# Nanobody contacts on a rhodanese-like protein

The target was a rhodanese-like domain-containing protein from Marivivens, and the sequence used may be just one domain of it. The modelled binding site took in the target's N-terminal helix and the loop after it, together with nearby loops and the edge of a strand. The binder was a nanobody (VHH) of 117 residues.

Target sequence: MFQMLRSAMTPAAPANRVTVQDAIAKSKTDEVVVIDVRDISEIKASGMAEGAVHVPLATLQMKANPSSPECLDVFKSGKPVAVYCAAGGRAGMAVQALQGFGYDAHNIGGFGHWAQAGGPVRR

Starting nanobody: QVQLQESGGGLVQPGGSLRLSCAASGSISKYNQMGWYRQAPGKQREPVAISLGVFTTKYAEPVKGRFTISRDNAQNKVYLQMNSLKPEDTAVYYCWLFIQKTGTESWGQGTQVTVSS

The predicted pose of the binder on its target:
């Protein structure tokens, strides 16, 4: 059984957190899954990280749950998951949900931080 | 099919240390989850230490600070360093592998750890 790392299990230390710089570098080598949890209107206004998968926060429970038939294949690789939104708040909620499903998920802040750090963008 | 083989169990006094090893045969990825479960007599099998792949490791609360999981992905091995052992740690310890792409679990046959009191 894919055991969700039950709430009784805790991380050893936060020393292994994926930063936005790490996510940019690892995205170029296909070593991370980057998730944009903003609404489609925000993406139409600003574009999004090149190579990222759009999963609005409201759909995350269905599209990232390993037991759901709607679970996207991108989540099944086991790669670390780097999540951003507009400013980081929604990404934090998404990371909590993803960690509850057993993913190695990390909050990399907002789209602006991705872009300012030199992350590639598509429109 | 991946097969897992544990080693390193045995009898140890309270406060002592043991290092468990698990070798995987077959094709696995550094992104696959690996770790250790244990089953004490009369109890259900429970997770002890899990590597989620590259960045994150998790521990059951009773072992945190005393046990350390590590991986050697080049040799397809996972280890459990167990320090400050207590009689409550007495159990059969099982190596565990989860392959996310196929949803497949694999288990070793187990190695006995006995902490005498």
């Amino acid at each position: 059984m894919f055991q969700m790392l039950r709430s009784a299990m805790t991380p050893a230390a936060p020393a292994n957190r994926v930063t936005v710089q790490d996510a940019i570098a690892k995205s170029k080598t296909d070593e991370v899954v980057v998730i944009d949890v903003r609404d489609i209107s925000e993406i139409k206004a600003s574009g999004m990280a090149e190579g990222a998968v759009h999963v609005p926060l409201a759909t995350l429970q269905m599209k990232a749950n390993p037991s759901s038939p709607e679970c996207l294949d991108v989540f099944k690789s086991g790669k670390p998951v780097a999540v951003y939104c507009a400013a980081g708040g929604r990404a934090g909620m998404a990371v909590q949900a993803l960690q509850g499903f057993g993913y190695d998920a990390h909050n990399i802040g907002g789209f602006g931080h991705w872009a300012q750090a030199g992350g590639p963008v598509r429109r | 099919q991946v097969q897992l083989q544990e080693s390193g169990g045995g009898l140890v006094q309270p406060g002592g240390s043991l290092r468990l090893s698990c070798a995987a045969s077959g094709s696995i990825s550094k992104y696959n989850q690996m770790g250790w479960y244990r089953q004490a007599p009369g109890k259900q099998r429970e997770p002890v230490a899990i590597s989620l792949g590259v960045f994150t490791t998790k521990y059951a609360e009773p072992v945190k600070g005393r046990f350390t999981i590590s991986r050697d992905n080049a040799q397809n091995k996972v280890y459990l360093q167990m320090n400050s052992l207590k009689p409550e740690d007495t159990a059969v310890y099982y190596c565990w592998l989860f392959i996310q792409k196929t949803g497949t679990e694999s288990w070793g046959q187990g190695t006995q750890v006995t902490v005498s009191s």

Nothing was assayed: all structures and all effects on binding were predictions. Residues are numbered sequentially along each chain, not by an antibody scheme. Each variant was made from, and compared with, the best design so far, called the reference. At first this was the starting nanobody.

## CDR2 and the neighbouring binder loops

With threonine in place of the binder's Phe55 (CDR2) and methionine in place of Glu105 (CDR3), the complex was predicted to be far less stable. No reliable pose emerged. Phe55 had lain against the target's Val18, Lys26, Pro80 and His106, with its backbone hydrogen-bonded to Asp104, whereas Glu105 had only grazed target Met1 and Phe2. Threonine is probably too small to cover what the ring covered, although the two mutations were not separated.

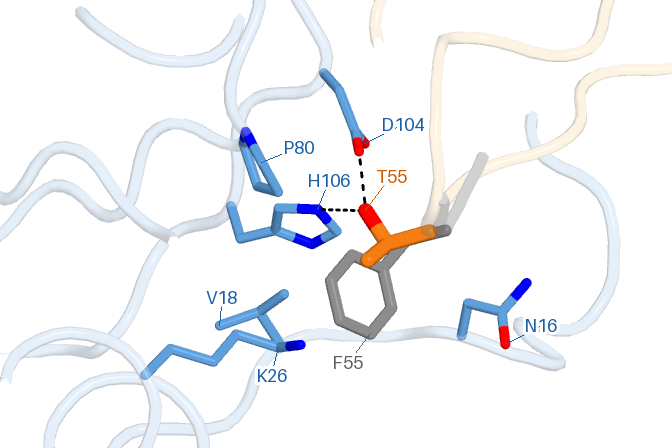
Threonine in place of binder Phe55, near target Val18, Lys26, Pro80 and His106, with the old side chain gray, the new one orange and target residues blue. The close-ups each come from a single predicted structure, whose polar contacts are dashed; the text counts only contacts that most of the models share.

Once glutamate stood in place of both Thr56 (CDR2) and Lys101 (CDR3), binding was expected to fall far below the reference. Thr56 had hydrogen-bonded to the target's Asp104, and Lys101 had made a backbone-to-backbone bond with target Lys76. The variant could not be placed with confidence. A carboxylate next to Asp104 may have replaced a hydrogen bond with repulsion, but the charge reversal at position 101 could also have contributed.

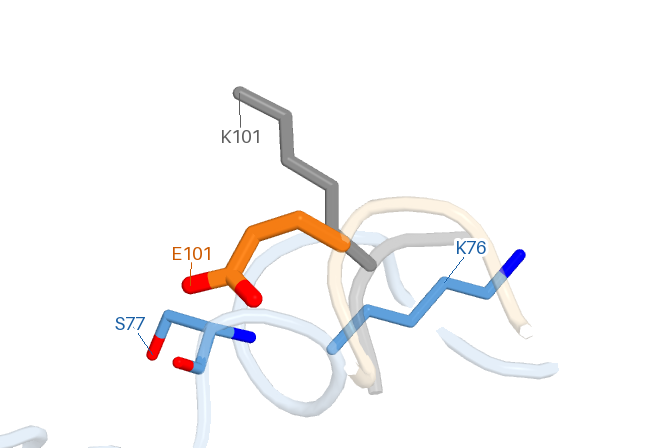
Glutamate in place of binder Lys101, laid onto the reference pose beside target Lys76 and Ser77.

Isoleucine in place of Leu52 and arginine in place of Tyr59, both in CDR2, made a worse binder by prediction. Leu52 had rested on the target's Asp104, while isoleucine met target Arg6 instead. Arginine kept the tyrosine's backbone bond to target Thr10 and its contact with Ala12. However, the binder's framework residue Lys64 lost its hydrogen bonds to Thr10 and the Pro11 backbone, which suggested that the pair had disturbed the fit along this target loop.

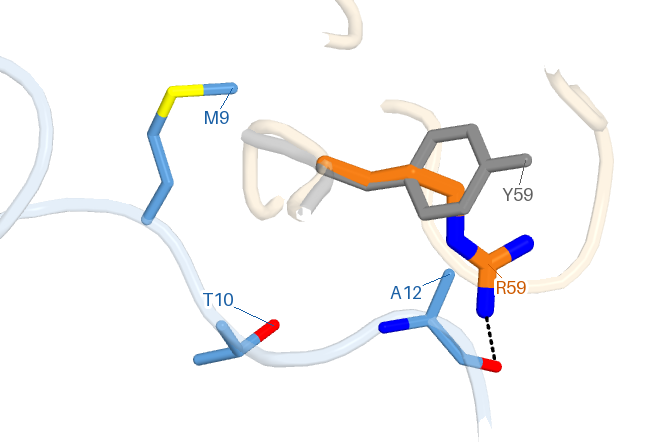
Arginine in place of binder Tyr59, with target Met9, Thr10 and Ala12.

## CDR3 and the target's N-terminal segment

For methionine in place of Lys58 (CDR2) with histidine in place of Phe98 (CDR3), the computed verdict was that binding worsened. Lys58 had leaned on the target's Met9 and Thr10, and Phe98 on target Phe2. Histidine is smaller and more polar than phenylalanine and may have suited this setting less well, but with no dependable pose, this variant alone could not show which mutation was responsible.

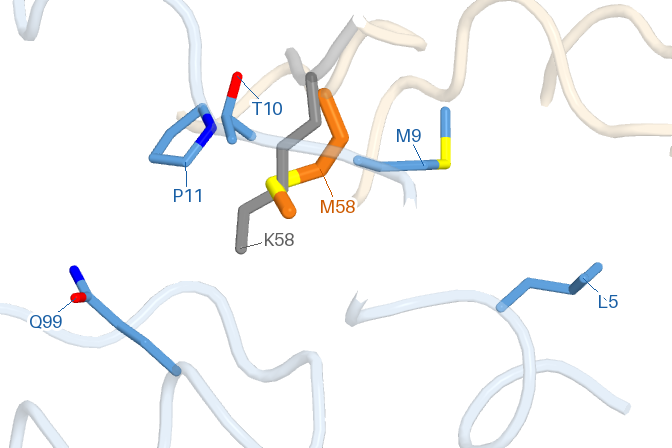
Methionine in place of binder Lys58, with target Leu5, Met9, Thr10, Pro11 and Gln99.

When it came to leucine in place of Trp96 and tryptophan in place of Glu105, both in CDR3, predicted binding got much worse. Trp96 had no lasting contact with the target, and Glu105 only brushed target Met1 and Phe2, so lost contacts did not explain why the pose became uncertain. Moving so much bulk may have altered the shape of CDR3 itself.

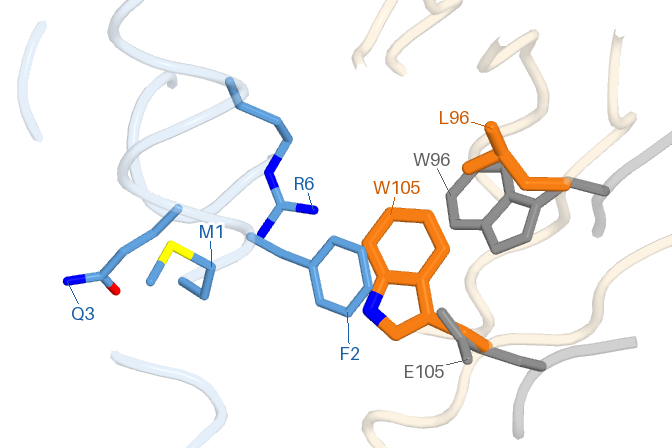
Leucine in place of binder Trp96 and tryptophan in place of Glu105, near target Met1, Phe2, Gln3 and Arg6.

Given isoleucine in place of Gln100 in CDR3, the binder was expected to form a far less stable complex. Glutamine had sat against the target's Gly78, and the variant had no convincing pose. Isoleucine branches right next to the backbone, so one plausible reading was that this position needed a slimmer, more flexible side chain.

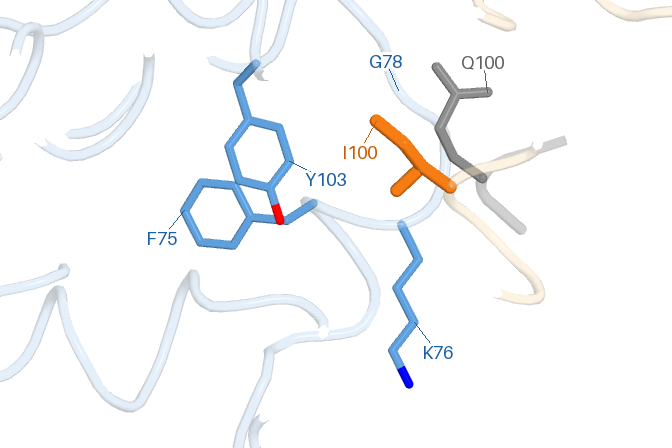
Isoleucine in place of binder Gln100, with target Phe75, Lys76, Gly78 and Tyr103.

Once methionine in place of Lys58 was considered alone, predicted binding stayed about level with the reference. Methionine kept the contacts with target Met9 and Thr10 and reached Pro11 as well. Elsewhere in CDR2, Leu52 gained contact with target Gly102, while Val54 settled on Pro80 and bonded through its backbone to Asp104. These additions brought no clear benefit, and the mutation was not kept. Lysine's long carbon chain had apparently served as well as methionine, which also pointed to histidine at 98 as the likelier liability in the earlier pair.

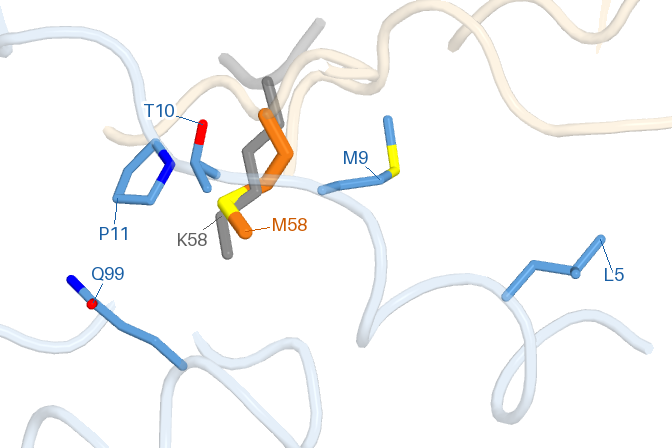
Methionine in place of binder Lys58, beside target Leu5, Met9, Thr10, Pro11 and Gln99.

## The surface around target Pro80

Phenylalanine in place of Val54 in CDR2 gave a worse predicted binder. Valine had made only glancing contact with the target's Asp104, and the variant had no trustworthy pose. The ring may have been too bulky for this spot: a light contact does not necessarily mean there is room to fill.

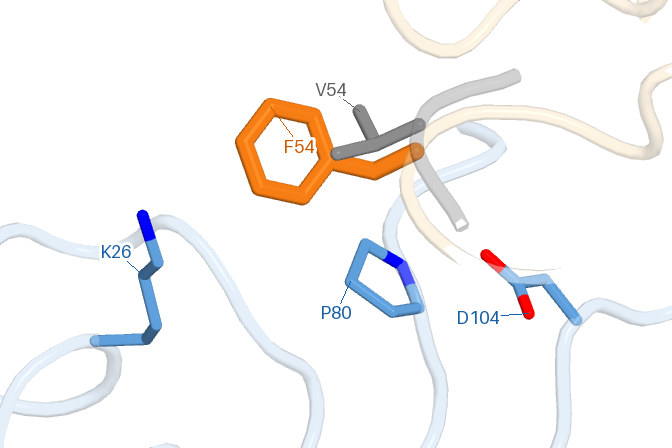
Phenylalanine in place of binder Val54, with target Lys26, Pro80 and Asp104.

The modelled verdict on aspartate in place of Tyr31 (CDR1) with leucine in place of Phe98 (CDR3) was that binding worsened sharply. Tyr31 had stretched across the target's Gly78, Lys79 and Pro80, and Phe98 had met target Phe2. Both rings were removed together, and no reliable pose remained, so the loss could not be divided between them.

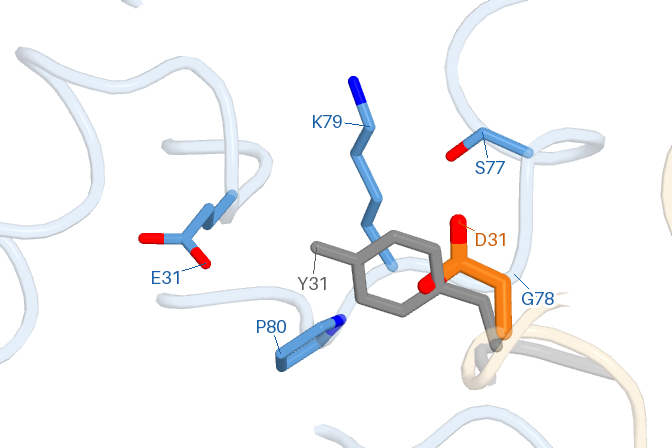
Aspartate in place of binder Tyr31, laid onto the reference pose near target Glu31, Gly78, Lys79 and Pro80.

As for valine in place of Tyr31 and glycine in place of Leu52, binding was predicted to get far worse. The original side chains had covered the target's Gly78 to Pro80 stretch and Asp104, respectively. Valine is hydrophobic but short, and glycine has no side chain and loosens the backbone. Either change might explain why the model found no settled arrangement.

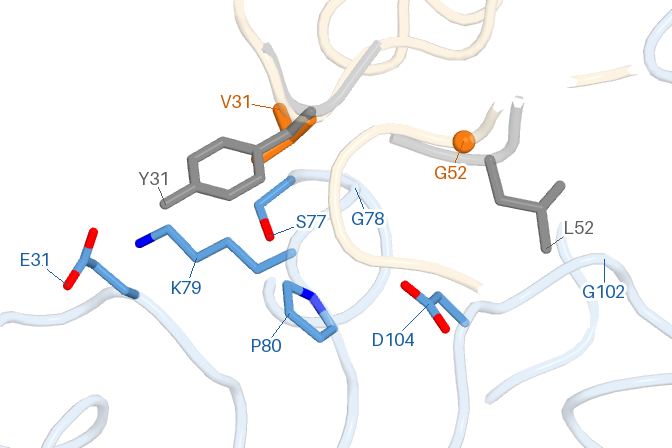
Valine in place of binder Tyr31 and glycine in place of Leu52, laid onto the reference pose with target Gly78, Lys79, Pro80, Gly102 and Asp104.

With tyrosine in place of Phe55 and methionine in place of Lys58, the complex was predicted to be more stable. Tyrosine kept the ring's contacts with target Val18, Pro80 and His106 and the backbone bond to Asp104. It also lay against Asn16 and Asp104 and hydrogen-bonded to Lys26, as suits a ring with a polar tip. Met58 again reached target Pro11, and the extra contacts of binder Leu52 and Val54 returned, while Phe98 lost touch with target Phe2. Since methionine alone had been about neutral, tyrosine probably supplied the gain, by itself or in concert with it. This variant became the reference.

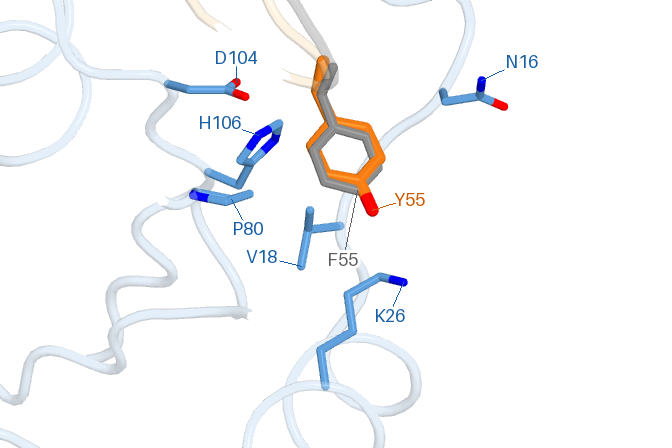
Tyrosine in place of binder Phe55, with target Asn16, Val18, Lys26, Pro80, Asp104 and His106.

## The target's Met9 to Ala12 loop and the outer contacts

Once glutamine was put in place of Met58 and histidine in place of Tyr59, binding was expected to decrease relative to the new reference. Glutamine kept target Met9 and Thr10 but no longer reached Pro11. Histidine kept the backbone bond to Thr10 but lost Ala12. Binder Lys64 also gave up its bond to the Pro11 backbone, and a new contact between binder Ile50 and target Arg6 did not make up the difference. Together, the more polar side chains seemed to cover this loop less well.

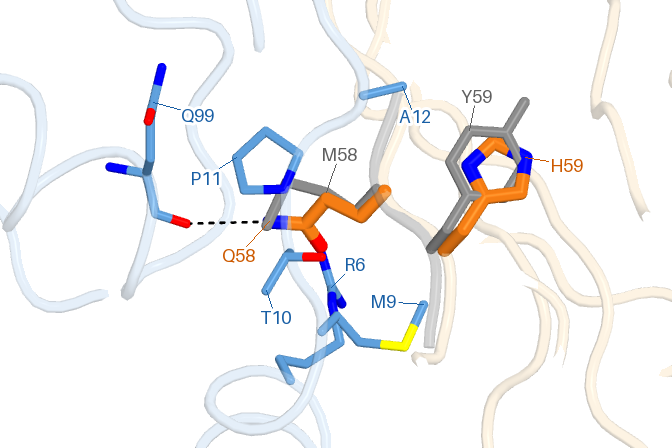
Glutamine in place of binder Met58 and histidine in place of Tyr59, along target Met9, Thr10, Pro11 and Ala12.

Aspartate in place of Tyr31, this time alone, yielded a far worse predicted binder. The broad contact with target Gly78, Lys79 and Pro80 gave way to an unresolved pose, so this mutation was damaging without any change at position 98. A short, charged side chain probably could not replace a flat ring on that surface, even with a target lysine nearby.

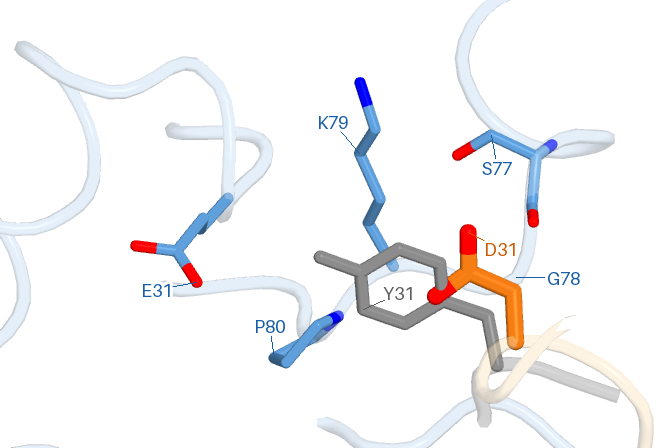
Aspartate in place of binder Tyr31, laid onto the reference pose beside target Glu31, Ser77, Gly78, Lys79 and Pro80.

The predicted verdict for valine in place of Ile99 in CDR3 was that binding held about steady. Neither side chain made lasting contact with the target, so removing one carbon presumably changed little at the interface. The reference kept its isoleucine.

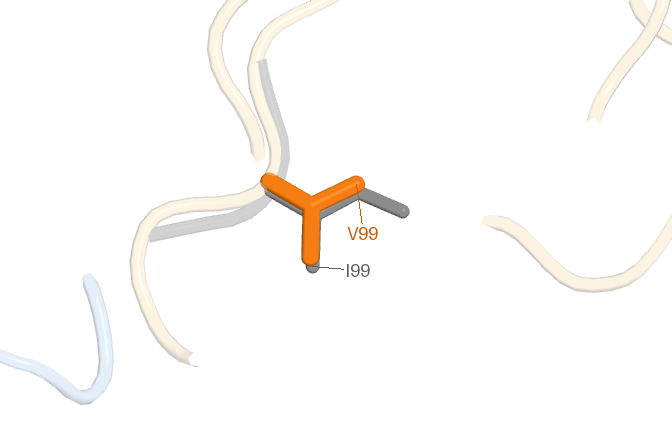
Valine in place of binder Ile99, with no target residue close enough to be drawn.

When it came to isoleucine in place of Thr57 in CDR2, computed binding got better. Threonine had held the target's Ala12 through a backbone-to-backbone bond. Isoleucine preserved that bond and added side-chain contact with the same alanine, although binder Leu52 lost its contact with target Asp104. Both residues branch near the backbone, so the swap likely kept the local shape while giving Ala12 a more hydrophobic partner. This variant became the reference, carrying Tyr55, Ile57 and Met58.

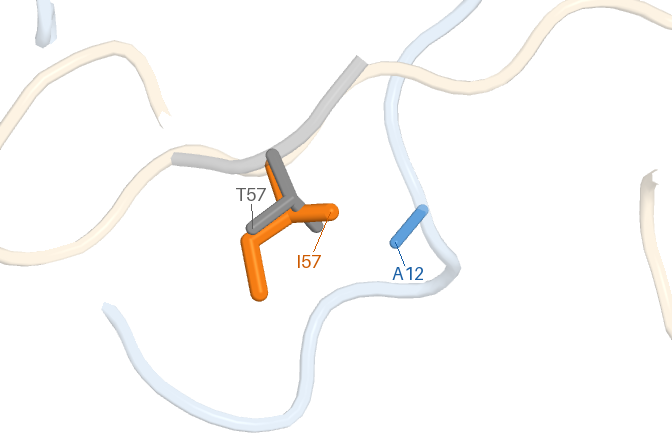
Isoleucine in place of binder Thr57, beside target Ala12.

## Around target Gly102 and Tyr103

With arginine in place of Tyr31 and glutamate in place of Leu52, the modelled complex was far less stable. Tyr31 had still covered the target's Gly78 to Pro80 stretch, and Leu52 had by now come to rest on target Gly102 and Tyr103. Both mutations put charges where uncharged side chains had packed, and either could account for the lack of a credible pose.

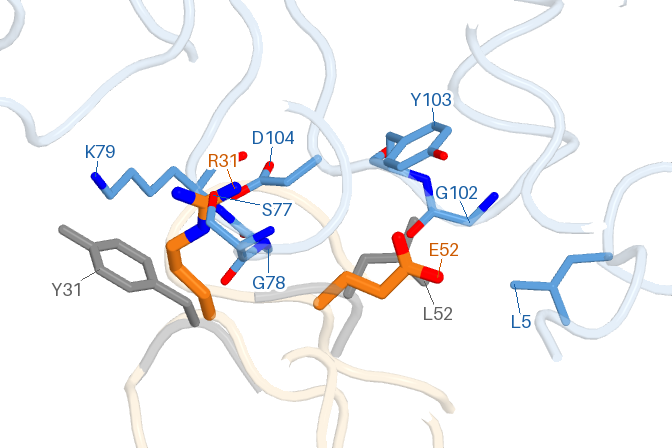
Arginine in place of binder Tyr31 and glutamate in place of Leu52, laid onto the reference pose with target Gly78, Lys79, Gly102, Tyr103 and Asp104.

Once CDR3 carried histidine in place of Phe98 and methionine in place of Gln100, binding was expected to increase over the reference. In that reference, Phe98 had touched target Met1 and Phe2, but histidine made no steady contact. Gln100 had lain on target Lys76 and Gly78, and methionine kept Lys76 while exchanging Gly78 for Tyr103. Unbranched and hydrophobic, it may have reached that ring in a way that isoleucine could not. Neither mutation was tested alone, and histidine had earlier been part of a losing pair, so its effect may depend on its neighbours. Both were carried into the new reference.

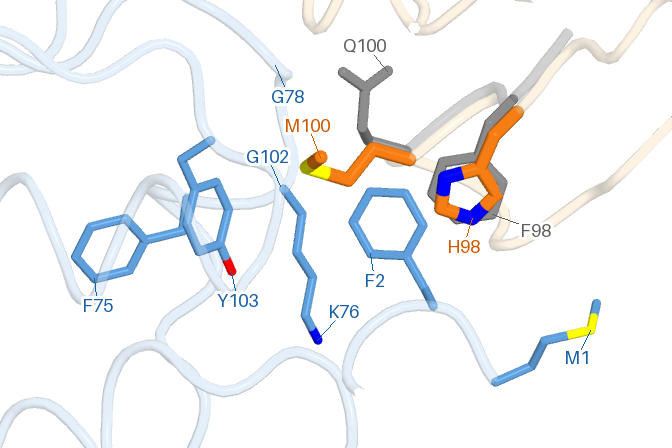
Histidine in place of binder Phe98 and methionine in place of Gln100, with target Met1, Phe2, Lys76, Gly78 and Tyr103.

Glutamate in place of Leu52, on its own, made a much worse binder by prediction. Leucine had packed against the target's Gly102 and Tyr103, and the variant could not be positioned reliably. Burying a carboxylate there, close to target Asp104, was probably costly. The reference stayed as it was.

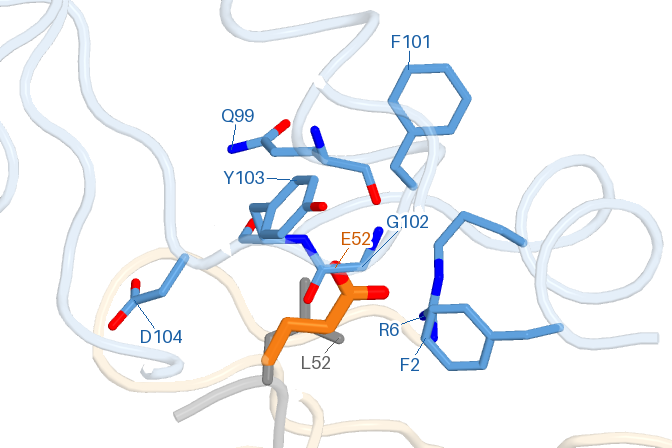
Glutamate in place of binder Leu52, laid onto the reference pose near target Phe2, Arg6, Gly102, Tyr103 and Asp104.

## The whole interface

The best design carried Tyr55, Ile57, Met58, His98 and Met100. It was predicted to bind far better than the starting nanobody, and its interface was modelled with confidence.

Final nanobody: QVQLQESGGGLVQPGGSLRLSCAASGSISKYNQMGWYRQAPGKQREPVAISLGVYTIMYAEPVKGRFTISRDNAQNKVYLQMNSLKPEDTAVYYCWLHIMKTGTESWGQGTQVTVSS

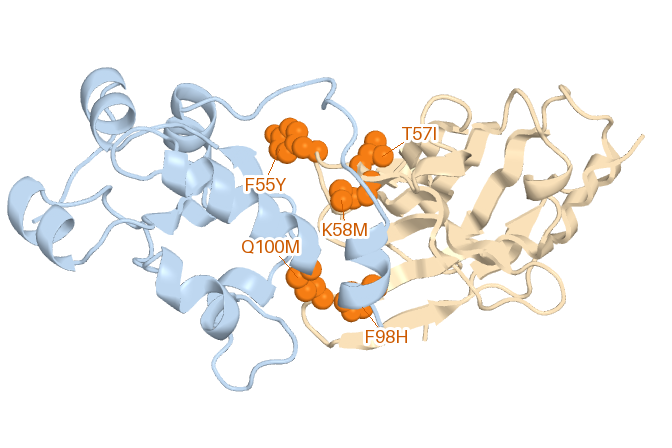
The whole final complex, with the target pale blue, the binder pale orange and the side chains that differ from the start as orange spheres.

The predictions favored an interface carried largely by CDR2. Binder position 55 did best with an aromatic ring over target Val18, Lys26, Pro80 and His106. Tyrosine was preferred, although its hydrogen bond to Lys26 did not persist in the final model. Binder Val54, Tyr55 and Thr56 held target Asp104 through hydrogen bonds, and Leu52 covered Gly102 and Tyr103. Along the target's Met9 to Ala12 loop, the favored arrangement combined backbone pairing from positions 57 and 59 with isoleucine at 57, a long side chain at 58, tyrosine at 59 and hydrogen bonds from framework Lys64.

On the flanks, the predictions favored keeping binder Tyr31 over target Gly78 to Pro80, and a flexible, unbranched side chain at 100, where methionine met target Lys76 and Tyr103. The binder's Lys30 salt bridge to target Glu31 and Lys101 backbone bond to target Lys76 appeared in both the starting and final models.

The clearest things to avoid, each predicted to weaken binding on its own, were aspartate at 31, glutamate at 52, phenylalanine at 54 and isoleucine at 100. Threonine at 55 and glutamate at 56 were also suspect, though tested only in pairs. Overall, the models favored preserving the aromatic and backbone contacts and extending them modestly with uncharged side chains.